The target is a DUF4262 domain-containing protein from Arthrobacter.

Target sequence: MCDICNGMSVRQLKEKIRMNIARHGWHATLVENGPDTPAFGYTIGLTEQRQAEILVTGRSAGEMYRMLAELAHMILAHGDRLLATVSVKVGGRRVYLAPVEEPHDVLLYAAKLYGHRLRAVQAVWADDSGHLPWQQEIPDVLTQPLYGTPPGLTPLQE

Starting minibinder sequence: MSELRLEHALMALELLAEAVEEGDPAEAVFFYKKYKRLYGGIPLKARLYGREVSADEAYRIFLASQ

Backbone model:
Amino acid sequence: MCDICNGMSVRQLKEKIRMNIARHGWHATLVENGPDTPAFGYTIGLTEQRQAEILVTGRSAGEMYRMLAELAHMILAHGDRLLATVSVKVGGRRVYLAPVEEPHDVLLYAAKLYGHRLRAVQAVWADDSGHLPWQQEIPDVLTQPLYGTPPGLTPLQE
Amino acid sequence: MSELRLEHALMALELLAEAVEEGDPAEAVFFYKKYKRLYGGIPLKARLYGREVSADEAYRIFLASQ
């Protein structure tokens, strides 16, 4: 539900975000697809723990929220470091952490808050066989658009 | 209706207005271009210098201050 659509000011939304970070260590921003943009979601707050923020794309708001929450919990509850080019298991599914080449282009409010400190990884779901979207016979990259270069086409960027 | 998209659009517009008010040229250009590219068809207004302004109006105010 859109809080601003229901009368919340941007100032109040900023305060809600700050309170979520203070209380829970993170906040999720979720955005539906637009005419020229995929759906996406990102965390705000993990930078304060010297961790990359997490980006997801191409899913419903609920699906994206659940992935962000699981990964944020791994960082905040267990002290895991979620590094680019590594896979992790989330609910028995392989999730690949793709580098985000230009995080400021996507994570707009995190970019405002963290400036030069901002780093991000994109969580990419593998299918049931463990194949990432660029490894599938029928391309799935349109359903999880990447904000970086897929592995196997060029060397990964750090 | 894409309500969360509208919310993020307004956040972006407010960031543009803040950049103009604070006199940060790089941020003003960045948030204006991003807003126009992603949300340019959404007729939102933000407060700048006591007025309600569109993204284009905020950017014109920025350009006039250069």

All structures and binding changes described here are computed predictions, not measurements.

## Trial 1: Leu38Trp

Leu38, in helix 2 of the binder, rests against target Thr37. With Leu38Trp, predicted binding goes up. The tryptophan keeps Thr37 and also reaches target Phe40 and Val106, probably because its broad ring covers nonpolar surface that leucine cannot span. This variant becomes the parent sequence, the best design so far, on which subsequent replacements are made.

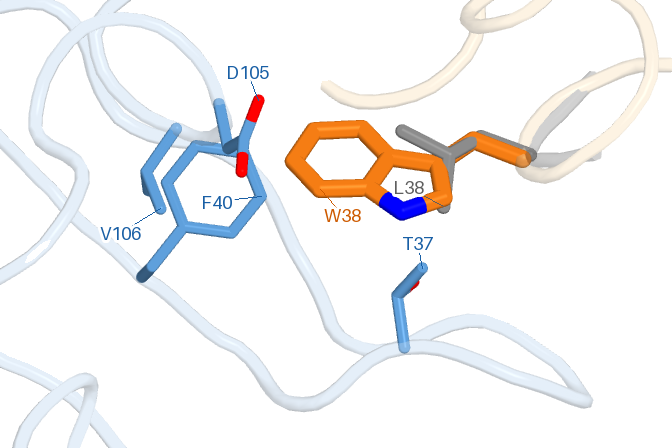
Leu38Trp near target Thr37, Phe40 and Val106, with the old side chain in gray, the new one in orange and target residues in blue. Here and below, any dashes link polar atoms that lie close in one sampled model; the text goes by what most predictions agree on, which may be fewer bonds.

## Trial 2: Leu4Arg

Binder Leu4, in helix 1, contacts target Met1, Cys2, Leu30 and Glu32, and makes a backbone hydrogen bond to Glu32. Should the binder carry Leu4Arg, its affinity is predicted to fall steeply, so the parent sequence stands. The variant cannot be placed reliably on the target. A charged side chain may be poorly tolerated in this largely nonpolar site.

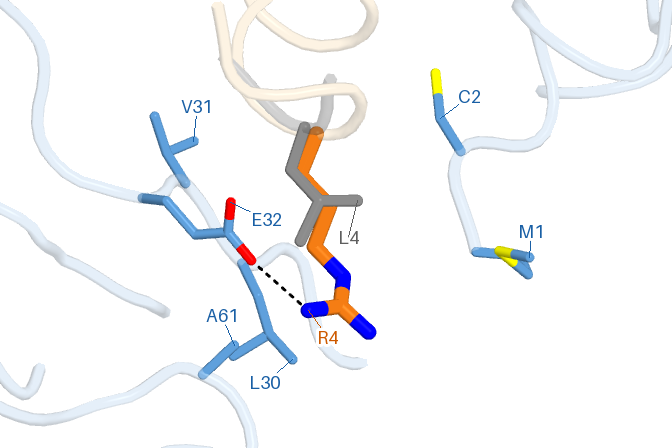
Leu4Arg with target Met1, Cys2, Leu30 and Glu32.

## Trial 3: Trp38Tyr

Trp38Tyr puts a smaller aromatic ring where the binder meets target Thr37, Phe40 and Val106. Modelled binding moves sharply downward relative to the parent sequence, and tryptophan stays. Like the original leucine, tyrosine contacts only Thr37. Target Lys112 also trades its salt bridge with binder Glu22 for contact with binder Phe31. Tryptophan's size and shape seem to matter more than aromatic character alone.

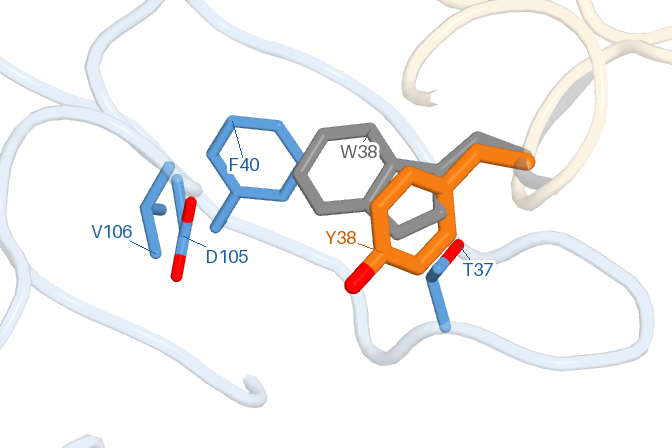
Trp38Tyr with target Thr37, Phe40 and Val106.

## Trial 4: Leu4Arg and Glu7Arg

Leu4Arg, beside target Leu30 and Glu32, is now paired with Glu7Arg. Binder Glu7, in helix 1, lies against target Cys2, Ile4 and Leu13 and hydrogen-bonds to the backbone of target Asp3 and Ile4. Predicted association is strongly disfavored relative to the parent sequence, and the pair is discarded. No dependable bound structure emerges. Arginine cannot accept hydrogen bonds as glutamate does, but Leu4Arg alone is already damaging, so the effect of Glu7Arg is unresolved.

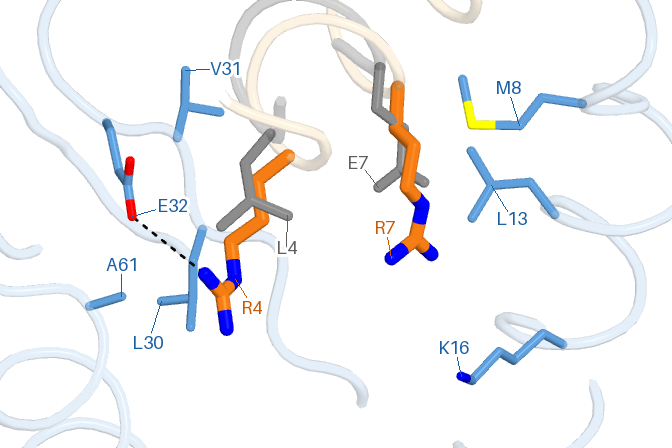
Leu4Arg and Glu7Arg with target Leu13, Leu30 and Glu32.

## Trial 5: Phe30Thr and Lys34Gly

Phe30Thr and Lys34Gly shrink neighboring side chains on binder helix 2. Phe30 contacts target His104 and Leu108, while Lys34 contacts target Asp105 and Leu108 and hydrogen-bonds to the Asp105 backbone. Predicted binding goes up, and both replacements join Trp38 in the parent sequence.

The new residues only graze the target. Binder Phe31 now settles against target Leu108 and Lys112, and binder His8 gains target Thr29 while giving up Phe40, Tyr42 and Leu108. Removing bulk may let helix 2 seat better, although neither replacement can be credited individually.

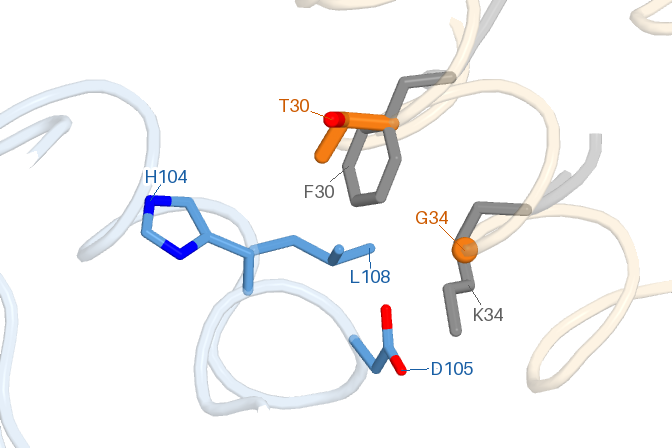
Phe30Thr and Lys34Gly with target His104, Asp105 and Leu108.

## Trial 6: Glu14Arg and Leu15Ala

In binder helix 1, Glu14 touches target Val10, and Leu15 lies against target Tyr109 and Lys112. Should the binder carry Glu14Arg and Leu15Ala, its affinity is expected to drop greatly, and neither is kept. The binding position becomes uncertain. Lost nonpolar contact at position 15 or added positive charge near target Lys14 could each contribute.

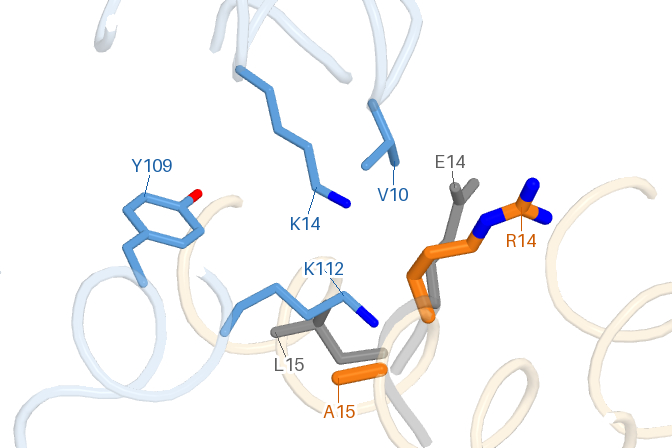
Glu14Arg and Leu15Ala with target Val10, Lys14, Tyr109 and Lys112.

## Trial 7: Phe31Tyr

Phe31Tyr adds a hydroxyl to the helix 2 ring that sits on target Leu108 and Lys112. Computed binding moves far below that of the parent sequence, which retains phenylalanine. The tyrosine only brushes target Leu108, Ala111 and Lys112. Its hydroxyl may be difficult to fit or bury here, loosening the ring's contact.

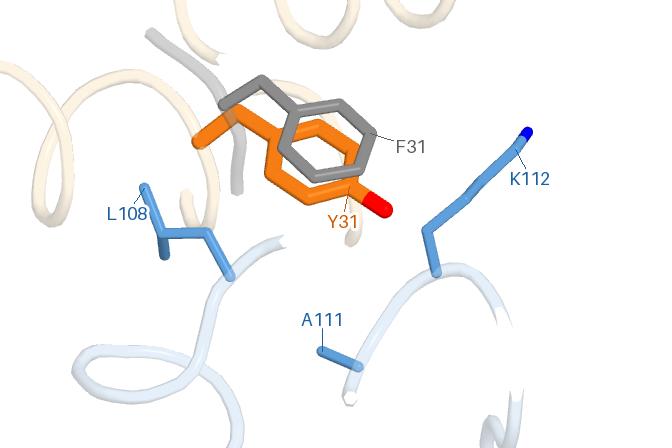
Phe31Tyr with target Leu108, Ala111 and Lys112.

## Trial 8: Tyr39Asn

Binder Tyr39, in helix 2, makes marginal contact with target Val31, Phe40 and Leu108. With Tyr39Asn, predicted association is disfavored relative to the parent sequence, and tyrosine stays. Asparagine has no persistent target contact, and among other shifts binder Trp38 loses target Pro38. The tyrosine ring may help position its neighbors despite its small direct role.

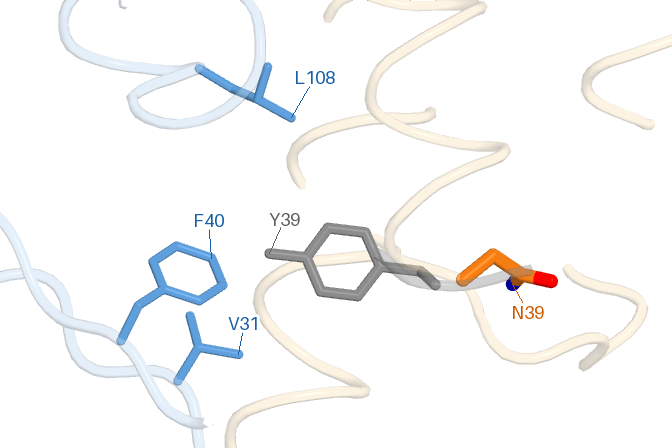
Tyr39Asn with target Val31, Phe40 and Leu108.

## Trial 9: Ala12Gly

Ala12Gly removes a methyl group from binder helix 1 that lightly touches target Leu108. Predicted binding stays about the same, and the replacement is not adopted. Glycine remains just within reach of Leu108. Binder His8 regains target Phe40 and Tyr42 but loses Thr29, while binder Trp38 loses target Pro38 and Phe40. These shifts may offset one another, or the methyl may simply contribute little.

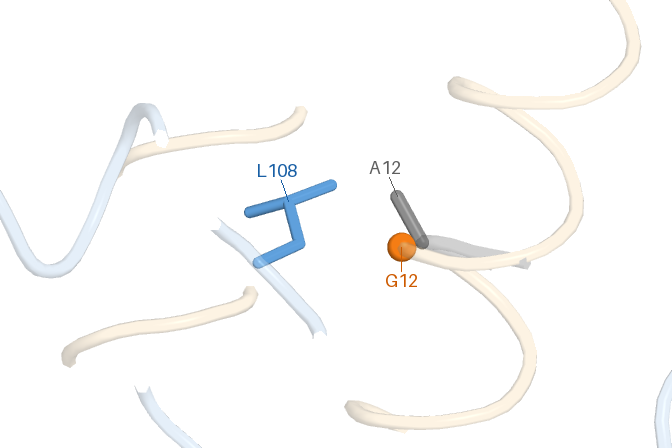
Ala12Gly with target Leu108.

## Trial 10: Leu15Gln

Binder Leu15 presents a nonpolar surface to target Tyr109 and Lys112. Should the binder carry Leu15Gln, its modelled affinity falls steeply, so leucine is retained. Glutamine keeps both neighbors and hydrogen-bonds to the backbone of target Leu108, but the binder shifts, and its Ser2 and Glu3 lose their contacts with target Glu32, Cys2 and Cys5. Satisfying the polar amide may come at the expense of the overall fit.

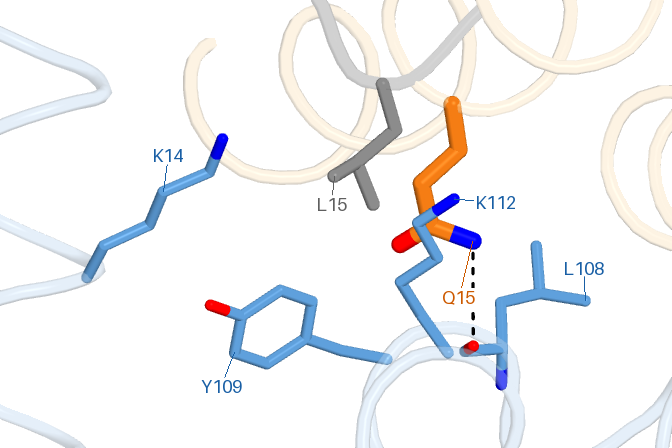
Leu15Gln with target Leu108, Tyr109 and Lys112.

## Trial 11: Glu7Asp

Glu7Asp shortens the binder side chain that contacts target Cys2, Ile4 and Leu13 and hydrogen-bonds to the Asp3 and Ile4 backbone. Per the model, binding moves sharply downward, and the parent sequence is unchanged. Aspartate only skims Leu13, the hydrogen bonds disappear, and binder Ser2 and Glu3 lose contacts too. Because the charge is conserved, insufficient reach is the likely cause.

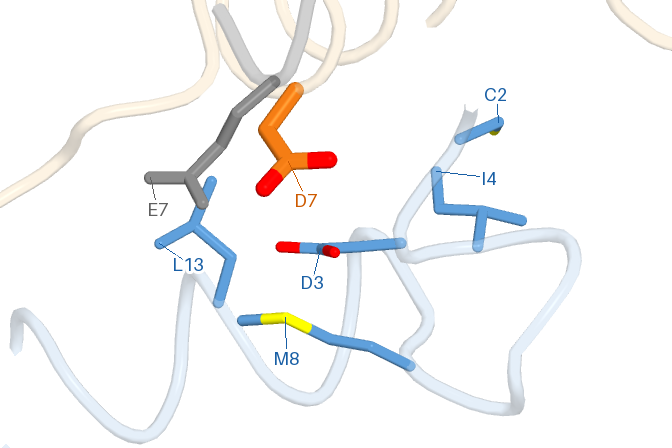
Glu7Asp with target Cys2, Asp3, Ile4 and Leu13.

## Trial 12: Leu4Ile and Glu7Asp

Leu4Ile alters the binder residue beside target Cys2, Leu30 and Glu32, and Glu7Asp alters the one bonded to the backbone of target Asp3 and Ile4. Predicted association is heavily disfavored relative to the parent sequence, and neither is carried forward. Isoleucine scarcely reaches Leu30, aspartate makes only glancing contacts, and both positions lose their hydrogen bonds. Glu7Asp could explain the decline by itself, leaving the cost of isoleucine unknown.

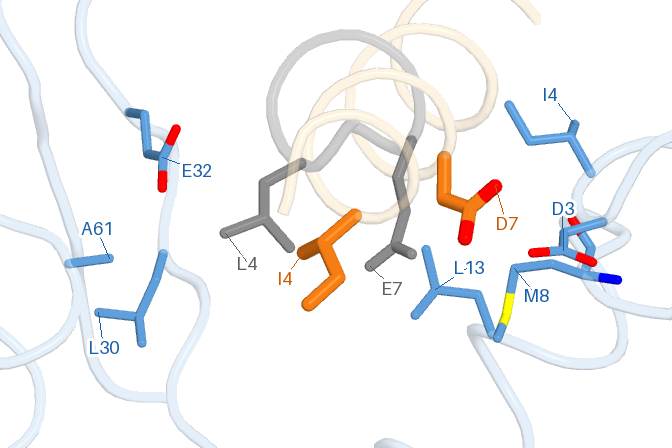
Leu4Ile and Glu7Asp with target Asp3, Ile4, Leu13, Leu30 and Glu32.

## Trial 13: Gly34Asp

Binder Gly34, in helix 2, has only faint contact with target Leu108. With Gly34Asp, predicted binding goes down by a wide margin, and glycine stays. The aspartate presses against target Asp105 and Leu108, bringing negative charges together. Repulsion from Asp105 probably outweighs the added contact.

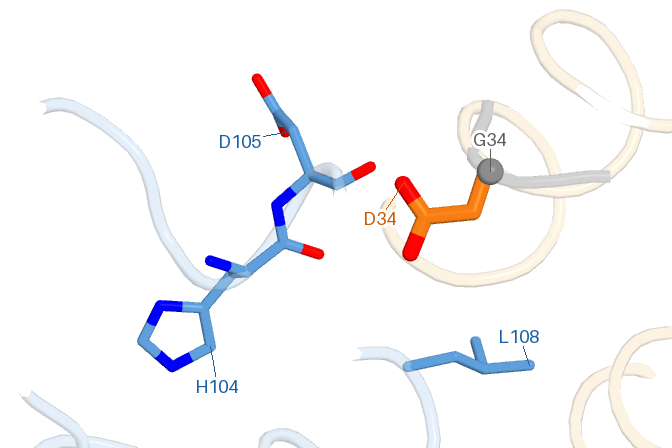
Gly34Asp with target His104, Asp105 and Leu108.

## Trial 14: Glu27Leu

Binder Glu27, in helix 2, forms a salt bridge with target Lys112. Should the binder carry Glu27Leu, its affinity is predicted to fall greatly, so the replacement is dropped. Leucine merely brushes target Ala111 and Lys112, and binder Glu3, Leu4 and Glu7 also lose some interactions. The charge pair may help hold the whole binder in register.

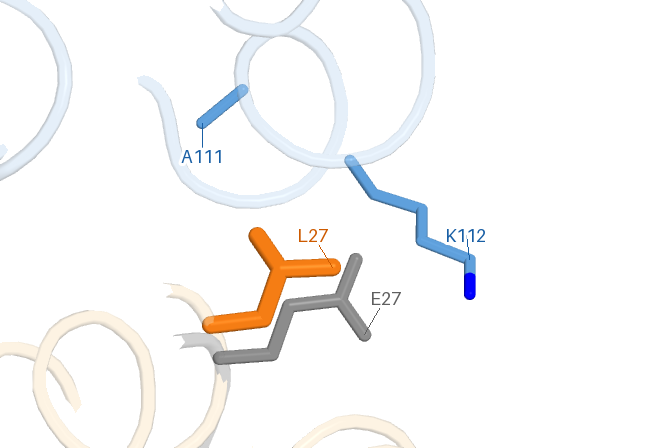
Glu27Leu with target Ala111 and Lys112.

## Trial 15: Arg5Leu

Binder Arg5, in helix 1, lies along target Val31 and Gly34. After Arg5Leu, modelled binding moves far downward relative to the parent sequence, which keeps arginine. Leucine retains Val31 but not Gly34. Binder Leu4 loses target Cys2 and Leu30, and binder Trp38 loses target Phe40 while gaining a backbone hydrogen bond to Thr37. Arginine's length, and perhaps its charge near target Glu32, may steady the binder against this loop.

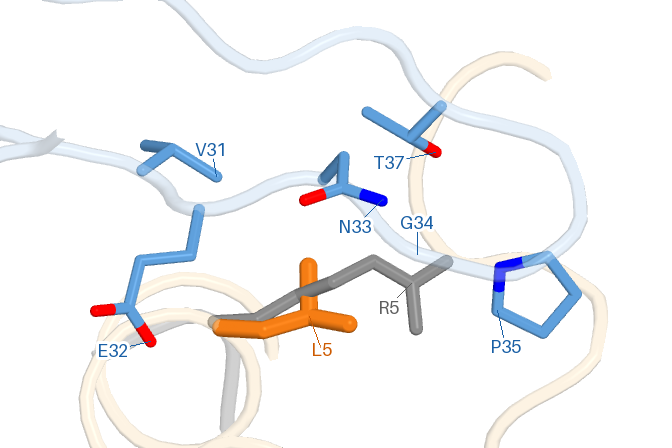
Arg5Leu with target Val31, Glu32 and Gly34.

## Trial 16: Arg5Gln

Arg5Gln puts a neutral, polar side chain where the binder's arginine meets target Val31 and Gly34. Predicted association is strongly disfavored, and the parent sequence stands. Glutamine keeps Val31 and hydrogen-bonds to target Thr37, but misses Gly34. Although other hydrogen bonds appear, binder Leu15 loses target Tyr109 and binder Trp38 loses target Phe40. Polarity apparently cannot substitute for arginine's reach or charge.

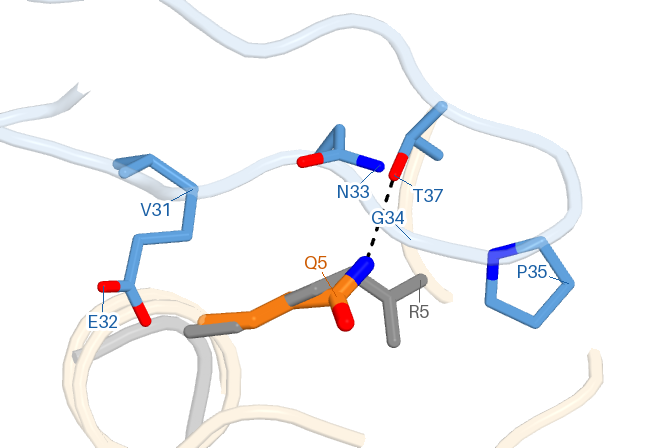
Arg5Gln with target Val31, Gly34 and Thr37.

## Trial 17: Glu18Lys

Glu18Lys reverses the charge of the helix 1 residue that forms a salt bridge with target Lys14. Computed binding goes down sharply, and glutamate is kept. The lysine finds no lasting partner and the binder shifts, gaining a salt bridge from its Lys33 to target Asp105 but losing contacts at its Glu3 and Leu4. Exchanging attraction to Lys14 for repulsion plausibly drives the displacement.

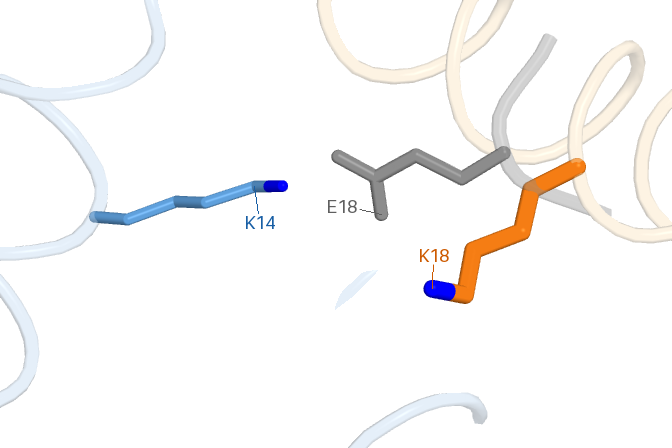
Glu18Lys with target Lys14.

## Trial 18: Arg5Glu and Glu27Asn

Binder Arg5 contacts target Val31 and Gly34, and binder Glu27 pairs with target Lys112. Should the binder carry Arg5Glu and Glu27Asn, its expected affinity falls steeply, and neither is adopted. The prediction gives no trustworthy arrangement of the complex. An acid near target Glu32 and the loss of a charged partner for Lys112 are both plausible causes, which this trial cannot separate.

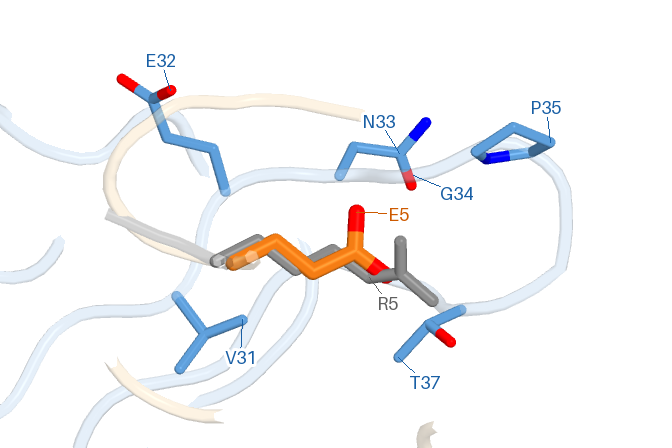
Arg5Glu with target Val31, Glu32 and Gly34.

## Trial 19: Arg5Trp and Glu18Leu

Arg5Trp and Glu18Leu place hydrophobic side chains where the binder touches target Val31 and Gly34 and pairs with target Lys14. Modelled binding moves far below that of the parent sequence, and both are discarded. The bound position is too uncertain to assign contacts. The loss fits the earlier sensitivity of both positions but cannot be attributed to either alone.

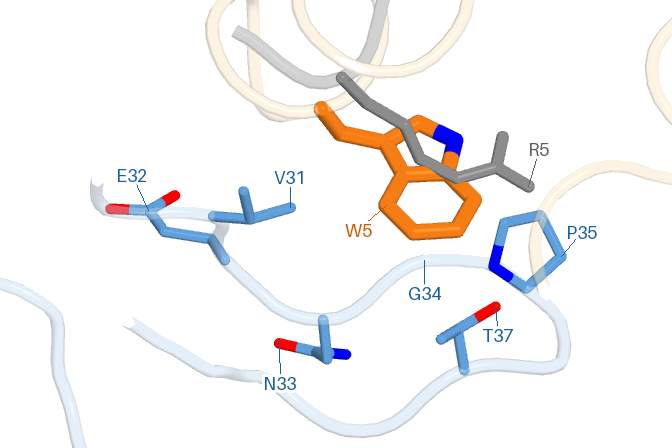
Arg5Trp with target Val31, Glu32 and Gly34.

## Final design

The best design comes from trial 5 and carries Phe30Thr, Lys34Gly and Leu38Trp. Its predicted binding is far better than that of the starting sequence, and its interface is modelled with confidence.

Final sequence: MSELRLEHALMALELLAEAVEEGDPAEAVTFYKGYKRWYGGIPLKARLYGREVSADEAYRIFLASQ

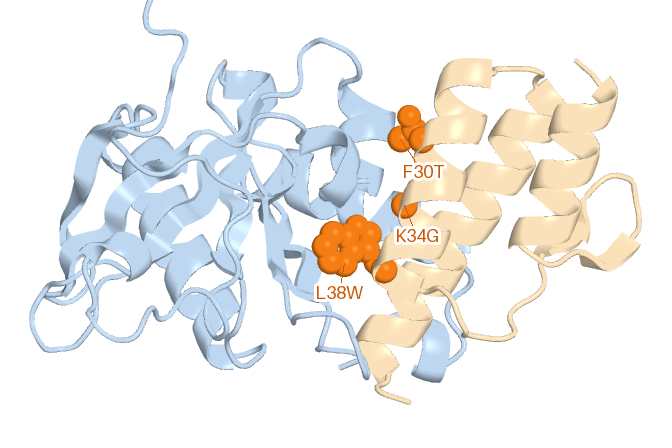
The final complex, with the target in pale blue, the binder in pale orange and side chains that differ from the start as orange spheres.

## What the target favors

On binder helix 2, the predictions favor tryptophan at position 38 over leucine or tyrosine. In the final design it contacts target Thr37, Pro38, Phe40, Val106 and Tyr147 and hydrogen-bonds to the Asp105 backbone. They also favor the small Thr30 and Gly34 as a pair, phenylalanine at 31 against target Leu108 and Lys112, and tyrosine over asparagine at 39.

On helix 1, they favor nonpolar leucines at 4 and 15, a long, positive arginine at 5, and a glutamate at 7 that can reach the backbone near the target's N-terminus. Binder His8 and Met11 also line the interface, but no alternatives are tested. Glutamates at binder positions 18 and 27 supply partners for target Lys14 and Lys112.

The predictions argue against removing those salt bridges, shortening binder Glu7, placing an acid at 34 beside target Asp105, or introducing charged or polar groups at 4, 15 or 31. Even conservative replacements can be costly here, and a new hydrogen bond need not compensate for contacts lost elsewhere.